The target is the toxin RelE3 from an unclassified Methanothrix. The binding site spans a helical surface and a neighbouring strand, and the binder is a nanobody, numbered sequentially along its chain.

Target sequence: MVFTLELSRTAQKALNKLPANAVKRIWAHLEEIKNDPYRPRPLADIVPVEGSDITYRLRIGRLRVEYEVHENNDSIKISKIFRKKRSSDYR

Starting nanobody: QVQLQESGGGLVQAGGSLRLSCAASGTDFIIYGAGWYRQAPGKERELVASIFSNGDTDYADSVKGRFTISRDNAKNTVYLQMNSLKPEDTAVYYCAVIAFQPGRWARVDTYWGQGTQVTVSS

Modelled complex:
């Protein structure tokens, strides 16, 4: 059972700003969640997002991918891609 | 909805060169990124080279300086120029393309070619 992936415009823009090695890491994990969007994997954690029954966050180092699982359409809607900020990032 | 056709493989002597092509066809798609993978008998498929829409490239250490990935957006074609070939480069080479249909929610997928054999004799 394989889910289709869909990217928001915000997520599309975020991907275009990332270097190739980050995009490669993200894409490898997205291929895995297409088969099972709920189970964490050894190199990527998956946590539910509070306030939503269908939203999850994939954690790849400092990279974060938020997505919604729409089982009635067999789709994963990727809403945001971002890096976790640190206090040094605010200077 | 995207079909990939690899070409340019064959038999070549060590030190020689080959150029692989991967032509993408279909309707309503834009290539976001592309890569070449290879798989030798009894080994796992490995990423050899990748290129993304912003022009960034990446290469496996074993091919740096010898292989060059490029793309021709007008032809929806991705190339792999392979120079200074070695017997250990012998493998089936696969093109993979990340393509999306533009929109508010862009459907995106990875498409794979059927592979082209590269054989490097000593």

At the start, the binder's CDR1 and CDR2 loops face target Leu15 to Lys24, while CDR3 pairs with the backbone of target Leu5 and Leu7 and reaches target Trp27. Every structure and effect on binding here comes from computation, not experiment. Each step makes substitutions in the incumbent, the best binder so far.

Step 1. With alanine in place of Phe52 and leucine in place of Ile98, is predicted binding tighter or looser?

Result: Tighter, as modelled, and this becomes the incumbent. In CDR2, Ala52 keeps target Ala20 but gives up Val23 and Lys24. In CDR3, Leu98 still rests on target Trp27, which gains packing from binder Ala96 and Thr110 and loses it from Val108. A better fit around that ring may help, though neither substitution is isolated.

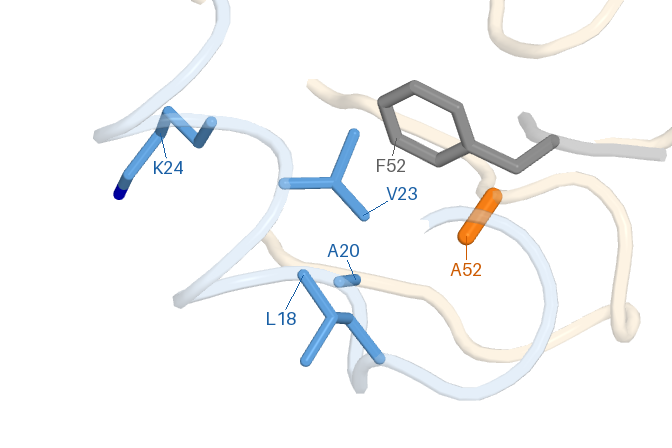
Alanine in place of Phe52 near target Ala20, Val23 and Lys24, with the old side chain gray, the new orange and the target blue. Throughout, dashed lines are the polar contacts of just the one model drawn; the text goes by what most predictions agree on, which may be fewer bonds.

Step 2. Would you keep or drop a variant with glycine in place of Val97 and glutamine in place of both Arg104 and Ala106?

Result: Drop it; predicted binding suffers badly. Of these CDR3 residues, only Ala106 is closely engaged in the incumbent, at target Leu7 and Gln12. The variant cannot be placed reliably, so its contacts offer no explanation.

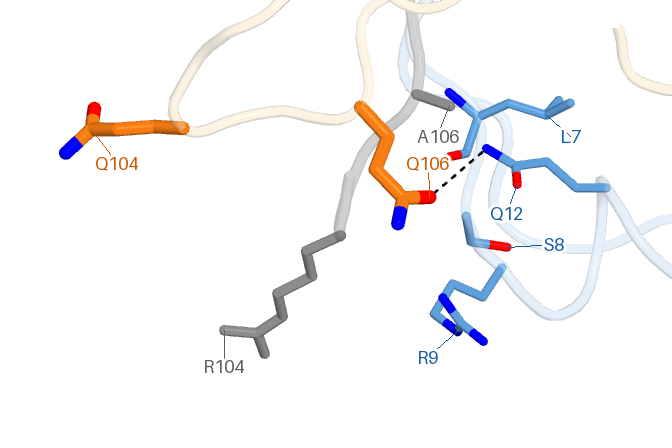
Glutamine in place of Arg104 and Ala106, near target Leu7, Arg9 and Gln12.

Step 3. What do asparagine in place of Asp56 and alanine in place of Val97 do to the interaction?

Result: They are predicted to loosen it greatly. In CDR2, Asn56 still touches target Ala20 but loses the hydrogen bond to its backbone and the contact with Pro19. Binder position 97 hardly meets the target, so any harm there may come through the nanobody's fold.

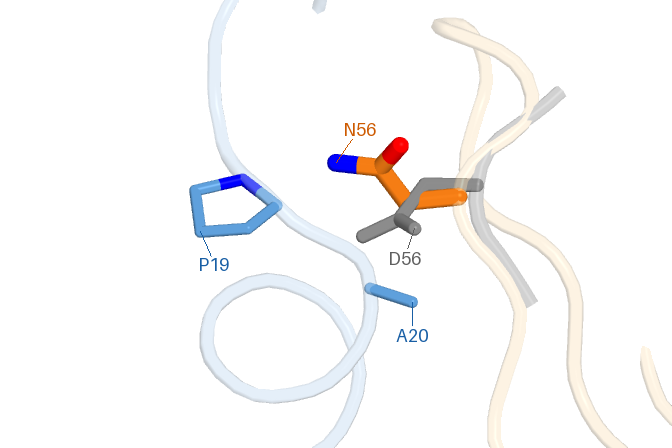
Asparagine in place of Asp56, beside target Pro19 and Ala20.

Step 4. Would threonine in place of Trp105 and histidine in place of Ala106 disrupt modelled binding?

Result: Yes, severe disruption is predicted. The incumbent's Trp105 spreads across target Glu6, Leu7, Ser8, Lys77 and Ser79, a surface threonine is probably too small to cover. The variant's position is uncertain, however, and histidine may share the blame.

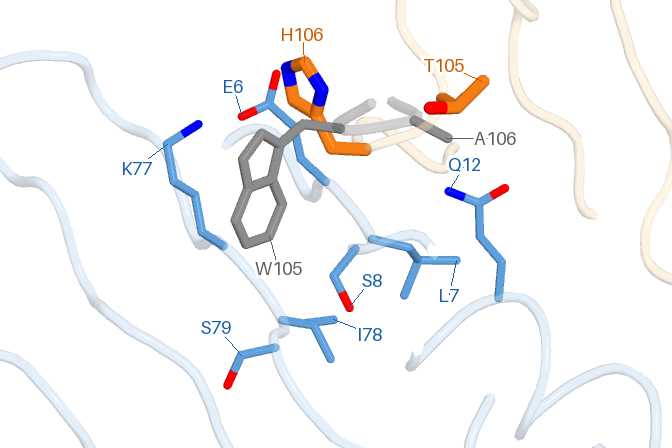
Threonine in place of Trp105 and histidine in place of Ala106, overlaid on the earlier pose near target Leu7, Gln12 and Lys77.

Step 5. Do leucine in place of Tyr32 and leucine in place of Val108 damage predicted binding?

Result: They don't; computed binding is stable, and the incumbent stays. In CDR1, Leu32 covers target Leu15 and Asn16 as tyrosine does, and Leu108 preserves the contacts with target Leu5 and Leu7. New packing by binder Phe100 may offset two hydrogen bonds lost from CDR2.

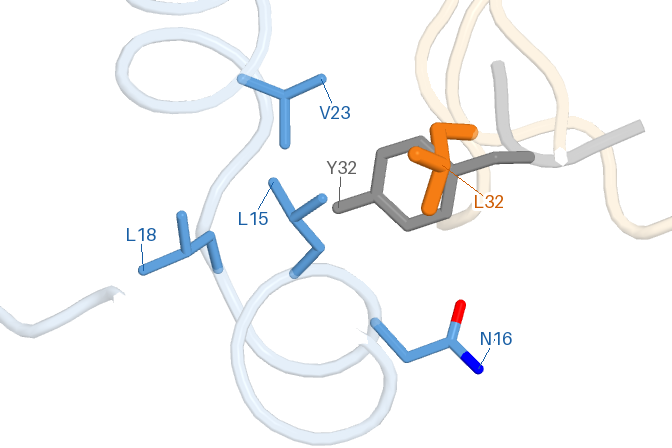
Leucine in place of Tyr32, near target Leu15 and Asn16.

Step 6. Judge asparagine in place of Tyr32: does predicted binding drop?

Result: No, it climbs in the model, and Asn32 is carried forward. It keeps contact with target Leu15 and forms a hydrogen bond to Asn16, which tyrosine only leans against. Giving that target amide a polar partner plausibly explains the gain.

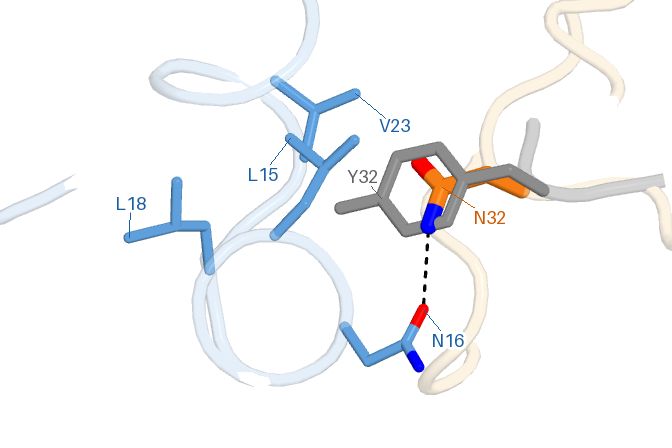
Asparagine in place of Tyr32, near target Leu15 and Asn16.

Step 7. With tyrosine in place of Gly103, is the binder predicted to be tighter or looser than the incumbent?

Result: Looser, by prediction. The backbone at this CDR3 position still bonds to target Gln12, but binder Ala106 loses its packing there. Glycine may allow a loop shape that tyrosine strains.

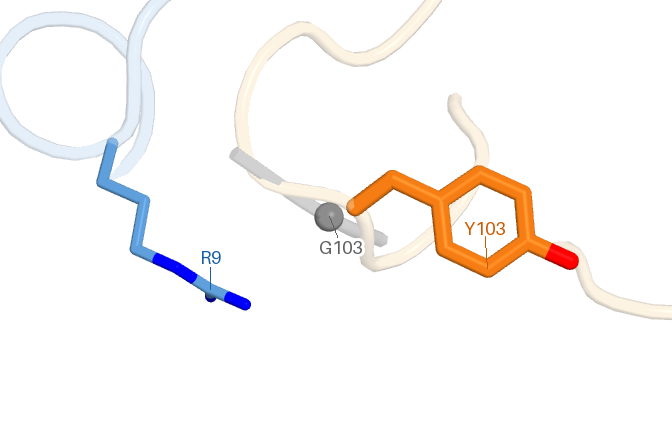
Tyrosine in place of Gly103, near target Arg9.

Step 8. Would you keep or drop tryptophan in place of Asn32, histidine in place of Ser53 and phenylalanine in place of Ala106?

Result: Drop them; expected binding falls steeply. Trp32 adds contact with target Val23, and Phe106 with target Arg9. However, His53 lacks serine's hydrogen bond to the target Asn16 backbone, and CDR2 loses contacts along target Leu18 to Ala20. The added bulk may displace that loop.

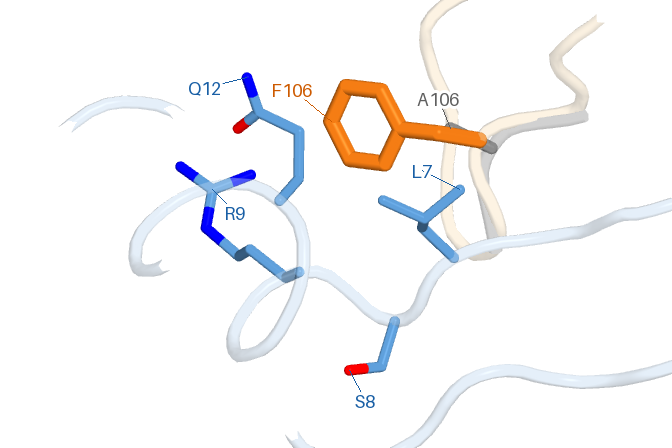
Phenylalanine in place of Ala106, near target Leu7, Arg9 and Gln12.

Step 9. What happens to the interaction with alanine in place of Gly33, arginine in place of Ser53 and lysine in place of Leu98?

Result: It loosens in the model. Lys98 forms a salt bridge with target Glu31, but binder Asp109 loses its own with target Lys34. Arg53 gives up the hydrogen bond to target Asn16, and Ala33 only grazes the surface. Partly burying a charge against target Trp27 may cost more than the new bridge returns.

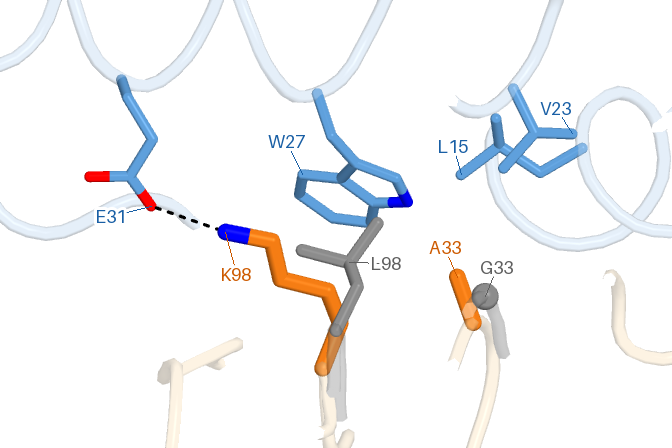
Lysine in place of Leu98 and alanine in place of Gly33, near target Val23, Trp27 and Glu31.

Step 10. Would glycine in place of Ala34 and proline in place of Val97 disrupt predicted binding?

Result: Yes, computed binding is badly disrupted, and no dependable complex emerges. Both original residues merely brush target Trp27. Glycine and proline tend to destabilize strands, so the supports of CDR1 and CDR3 may suffer.

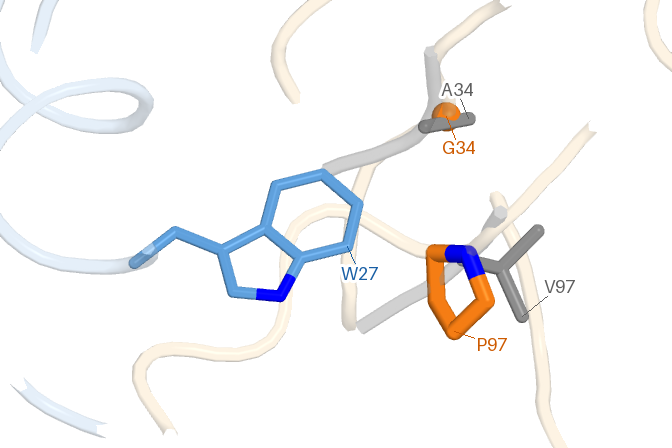
Glycine in place of Ala34 and proline in place of Val97, overlaid on the earlier pose near target Trp27.

Step 11. Does threonine in place of Ala106 damage modelled binding?

Result: It does; predicted binding suffers greatly. Thr106 keeps the backbone pairing with target Leu7 and adds a hydrogen bond to Gln12. Yet binder Gly103, Arg104 and Asn54 lose their bonds to target Gln12, Arg9 and Leu18, respectively. The branched side chain seems to gain its bond at the expense of the wider network.

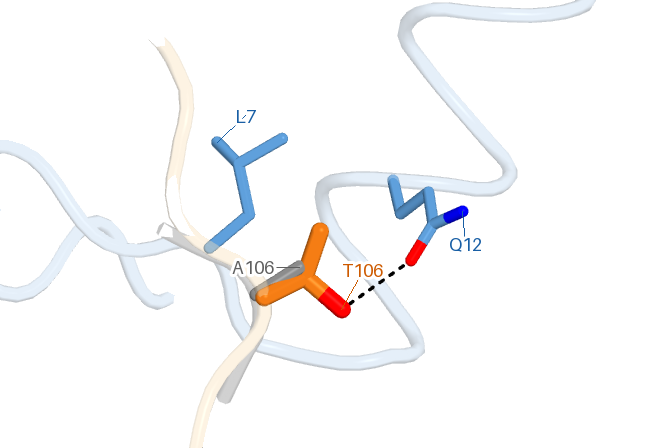
Threonine in place of Ala106, beside target Leu7 and Gln12.

Step 12. Judge proline in place of Gly33, arginine in place of Ser53 and proline in place of Arg104: does predicted binding drop?

Result: No, modelled binding climbs, and all three join the incumbent. Pro33 settles against target Val23 and Trp27, which glycine scarcely reaches. Binder Tyr37 also meets that tryptophan, and Asn32 trades packing on target Leu15 for a bond to its backbone. Pro104 retains the backbone bond to target Arg9 and may stiffen CDR3. Arg53 again loses serine's hydrogen bond, and no single substitution can be credited.

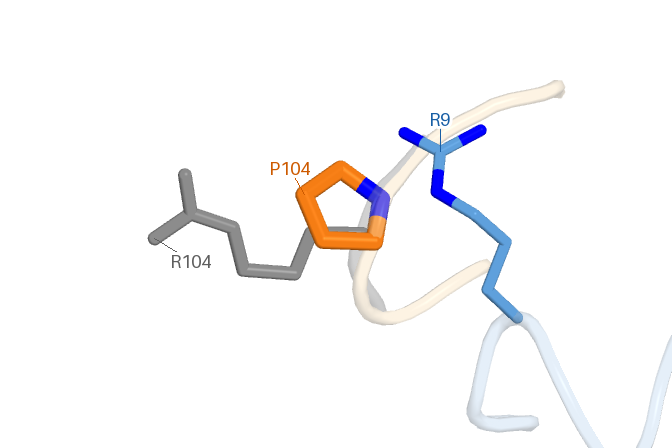
Proline in place of Arg104, beside target Arg9.

Step 13. With phenylalanine in place of Leu98 and methionine in place of Phe100, is expected binding tighter or looser?

Result: Neither; predicted affinity roughly matches that of the incumbent, which stays. Phe98 keeps target Trp27 and reaches Leu30, while Met100 largely withdraws from target Leu7 and Gln12. The gain and loss in packing may cancel.

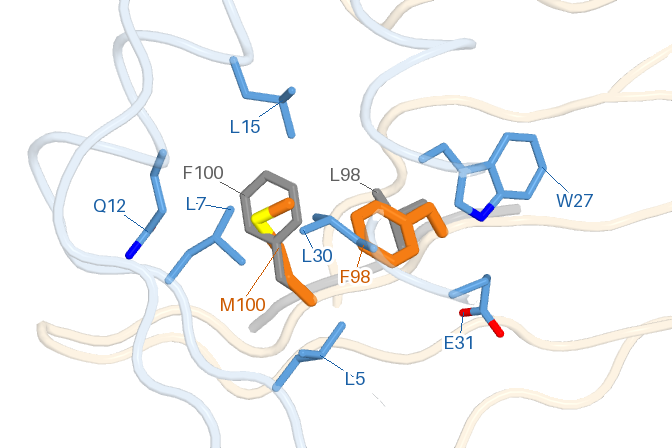
Phenylalanine in place of Leu98 and methionine in place of Phe100, near target Leu7, Gln12, Trp27 and Leu30.

Step 14. Would you keep or drop phenylalanine in place of Gly35, glutamate in place of Gly103 and glutamine in place of Arg107?

Result: Drop them; computed binding is far weaker. Glu103 and Gln107 preserve contacts with target Gln12 and Thr4, and CDR3 even gains hydrogen bonds. Phe35 reaches target Lys24 from CDR1, but binder Asp58 loses its packing there, and Tyr37 and Ala96 leave target Trp27. This suggests crowding by the new ring.

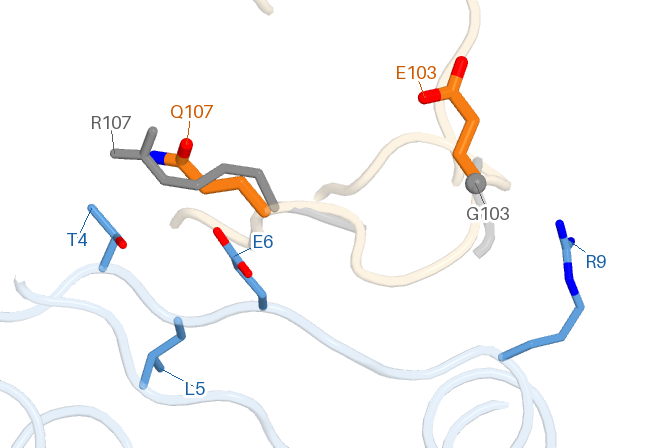
Glutamine in place of Arg107 and glutamate in place of Gly103, near target Thr4, Glu6 and Arg9.

Step 15. What do threonine in place of Val108 and isoleucine in place of Thr110 do to the interaction?

Result: They loosen it sharply in the prediction. Ile110 touches target Trp27 and Glu31 but has no hydroxyl to hydrogen-bond with them. Thr108 keeps valine's contacts while setting a polar group against target Leu5 and Leu7. Either CDR3 mismatch could contribute.

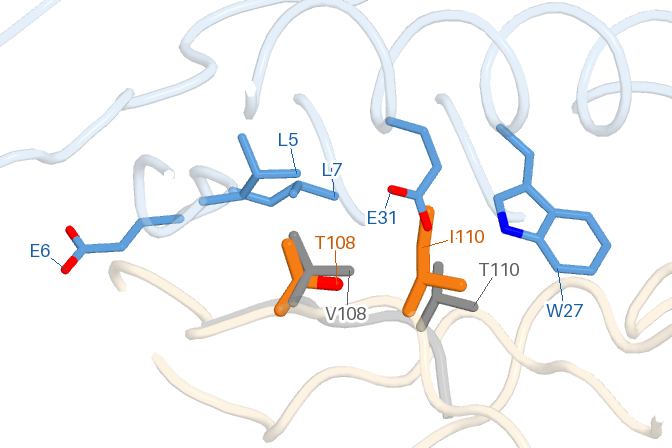
Threonine in place of Val108 and isoleucine in place of Thr110, near target Leu5, Leu7, Trp27 and Glu31.

Step 16. Would leucine in place of Asn32, asparagine in place of Arg53 and serine in place of Asp56 disrupt predicted binding?

Result: Yes, modelled binding is heavily disrupted. Asn53 gains a hydrogen bond to target Asn16, and Ser56 keeps the one to target Ala20, though with less packing. Leu32 forfeits the bonds to target Leu15 and Asn16, a likely part of the cost.

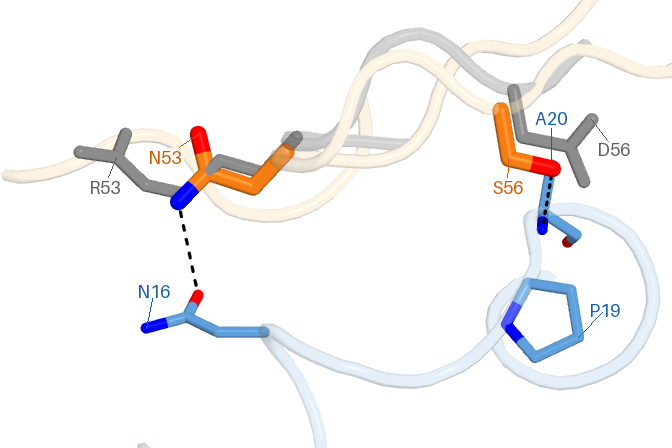
Serine in place of Asp56 and asparagine in place of Arg53, near target Asn16, Pro19 and Ala20.

Step 17. Do asparagine in place of Thr57 and glycine in place of Asp109 damage computed binding?

Result: They do; predicted binding suffers. Position 57 in CDR2 only skims target Ala20 either way. Gly109 cannot form aspartate's salt bridge with target Lys34, which makes it the likelier cause.

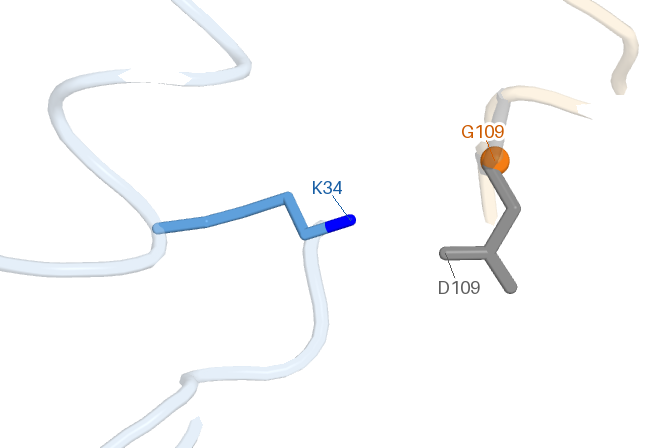
Glycine in place of Asp109, near target Lys34.

Step 18. Judge leucine in place of Asn32, isoleucine in place of Leu98 and proline in place of Arg107: does predicted binding drop?

Result: Yes, a large drop is computed. Leu32 touches target Leu15 but lacks both of asparagine's hydrogen bonds. Ile98 stays on target Trp27 while binder Pro33 and Tyr37 come away. Pro107 loses contact with target Thr4 and may distort the paired CDR3 strand.

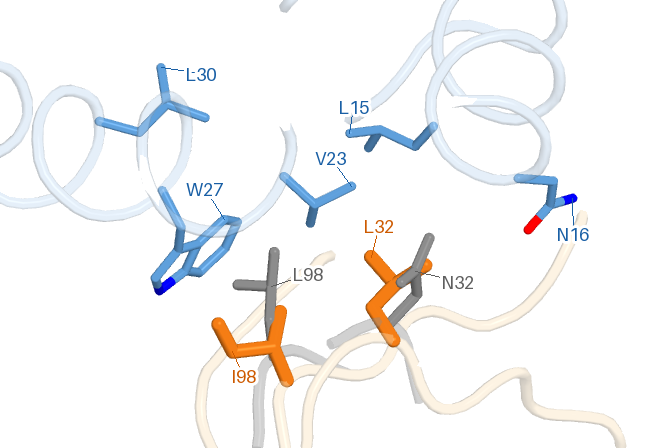
Leucine in place of Asn32 and isoleucine in place of Leu98, near target Leu15, Asn16 and Trp27.

The best design is the incumbent from step 12, carrying Asn32, Pro33, Ala52, Arg53, Leu98 and Pro104. It is predicted to bind far better than the start, and its interface is modelled with confidence.

Final nanobody: QVQLQESGGGLVQAGGSLRLSCAASGTDFIINPAGWYRQAPGKERELVASIARNGDTDYADSVKGRFTISRDNAKNTVYLQMNSLKPEDTAVYYCAVLAFQPGPWARVDTYWGQGTQVTVSS

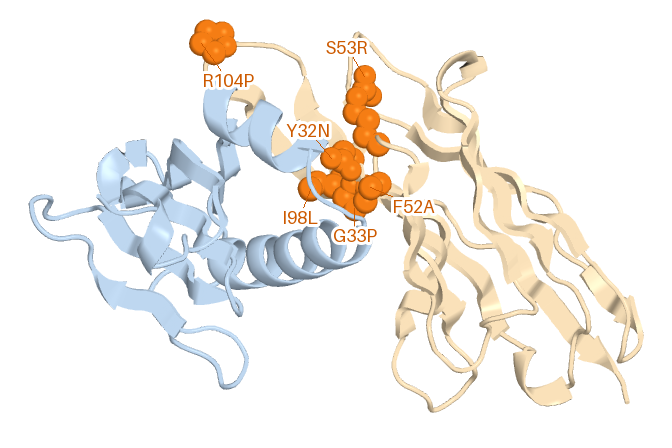
The whole final complex, with the target pale blue, the binder pale orange and side chains that differ from the start as orange spheres.

The predictions favor a CDR3 whose backbone pairs with target Leu5, Leu7 and Arg9. That loop carries glycine at 103, a broad aromatic at 105, a small alanine at 106 and an aliphatic side chain at 108. Target Trp27 is best surrounded by nonpolar groups, such as binder Pro33, Tyr37, Ala96 and leucine or perhaps phenylalanine at 98. Polar partners complete the interface: binder Asn32 for target Leu15 and Asn16, Asp56 for the target Ala20 backbone, Thr110 for target Trp27 and Glu31, and Asp58 and Asp109 for target Lys24 and Lys34.

The predictions most directly disfavor tyrosine at binder position 103 and threonine at 106. Less certainly, because the substitutions come in groups, they argue against replacing binder Val97, shrinking Trp105, adding bulk at 35, putting a charge at 98 or removing the polar groups at 32, 109 and 110.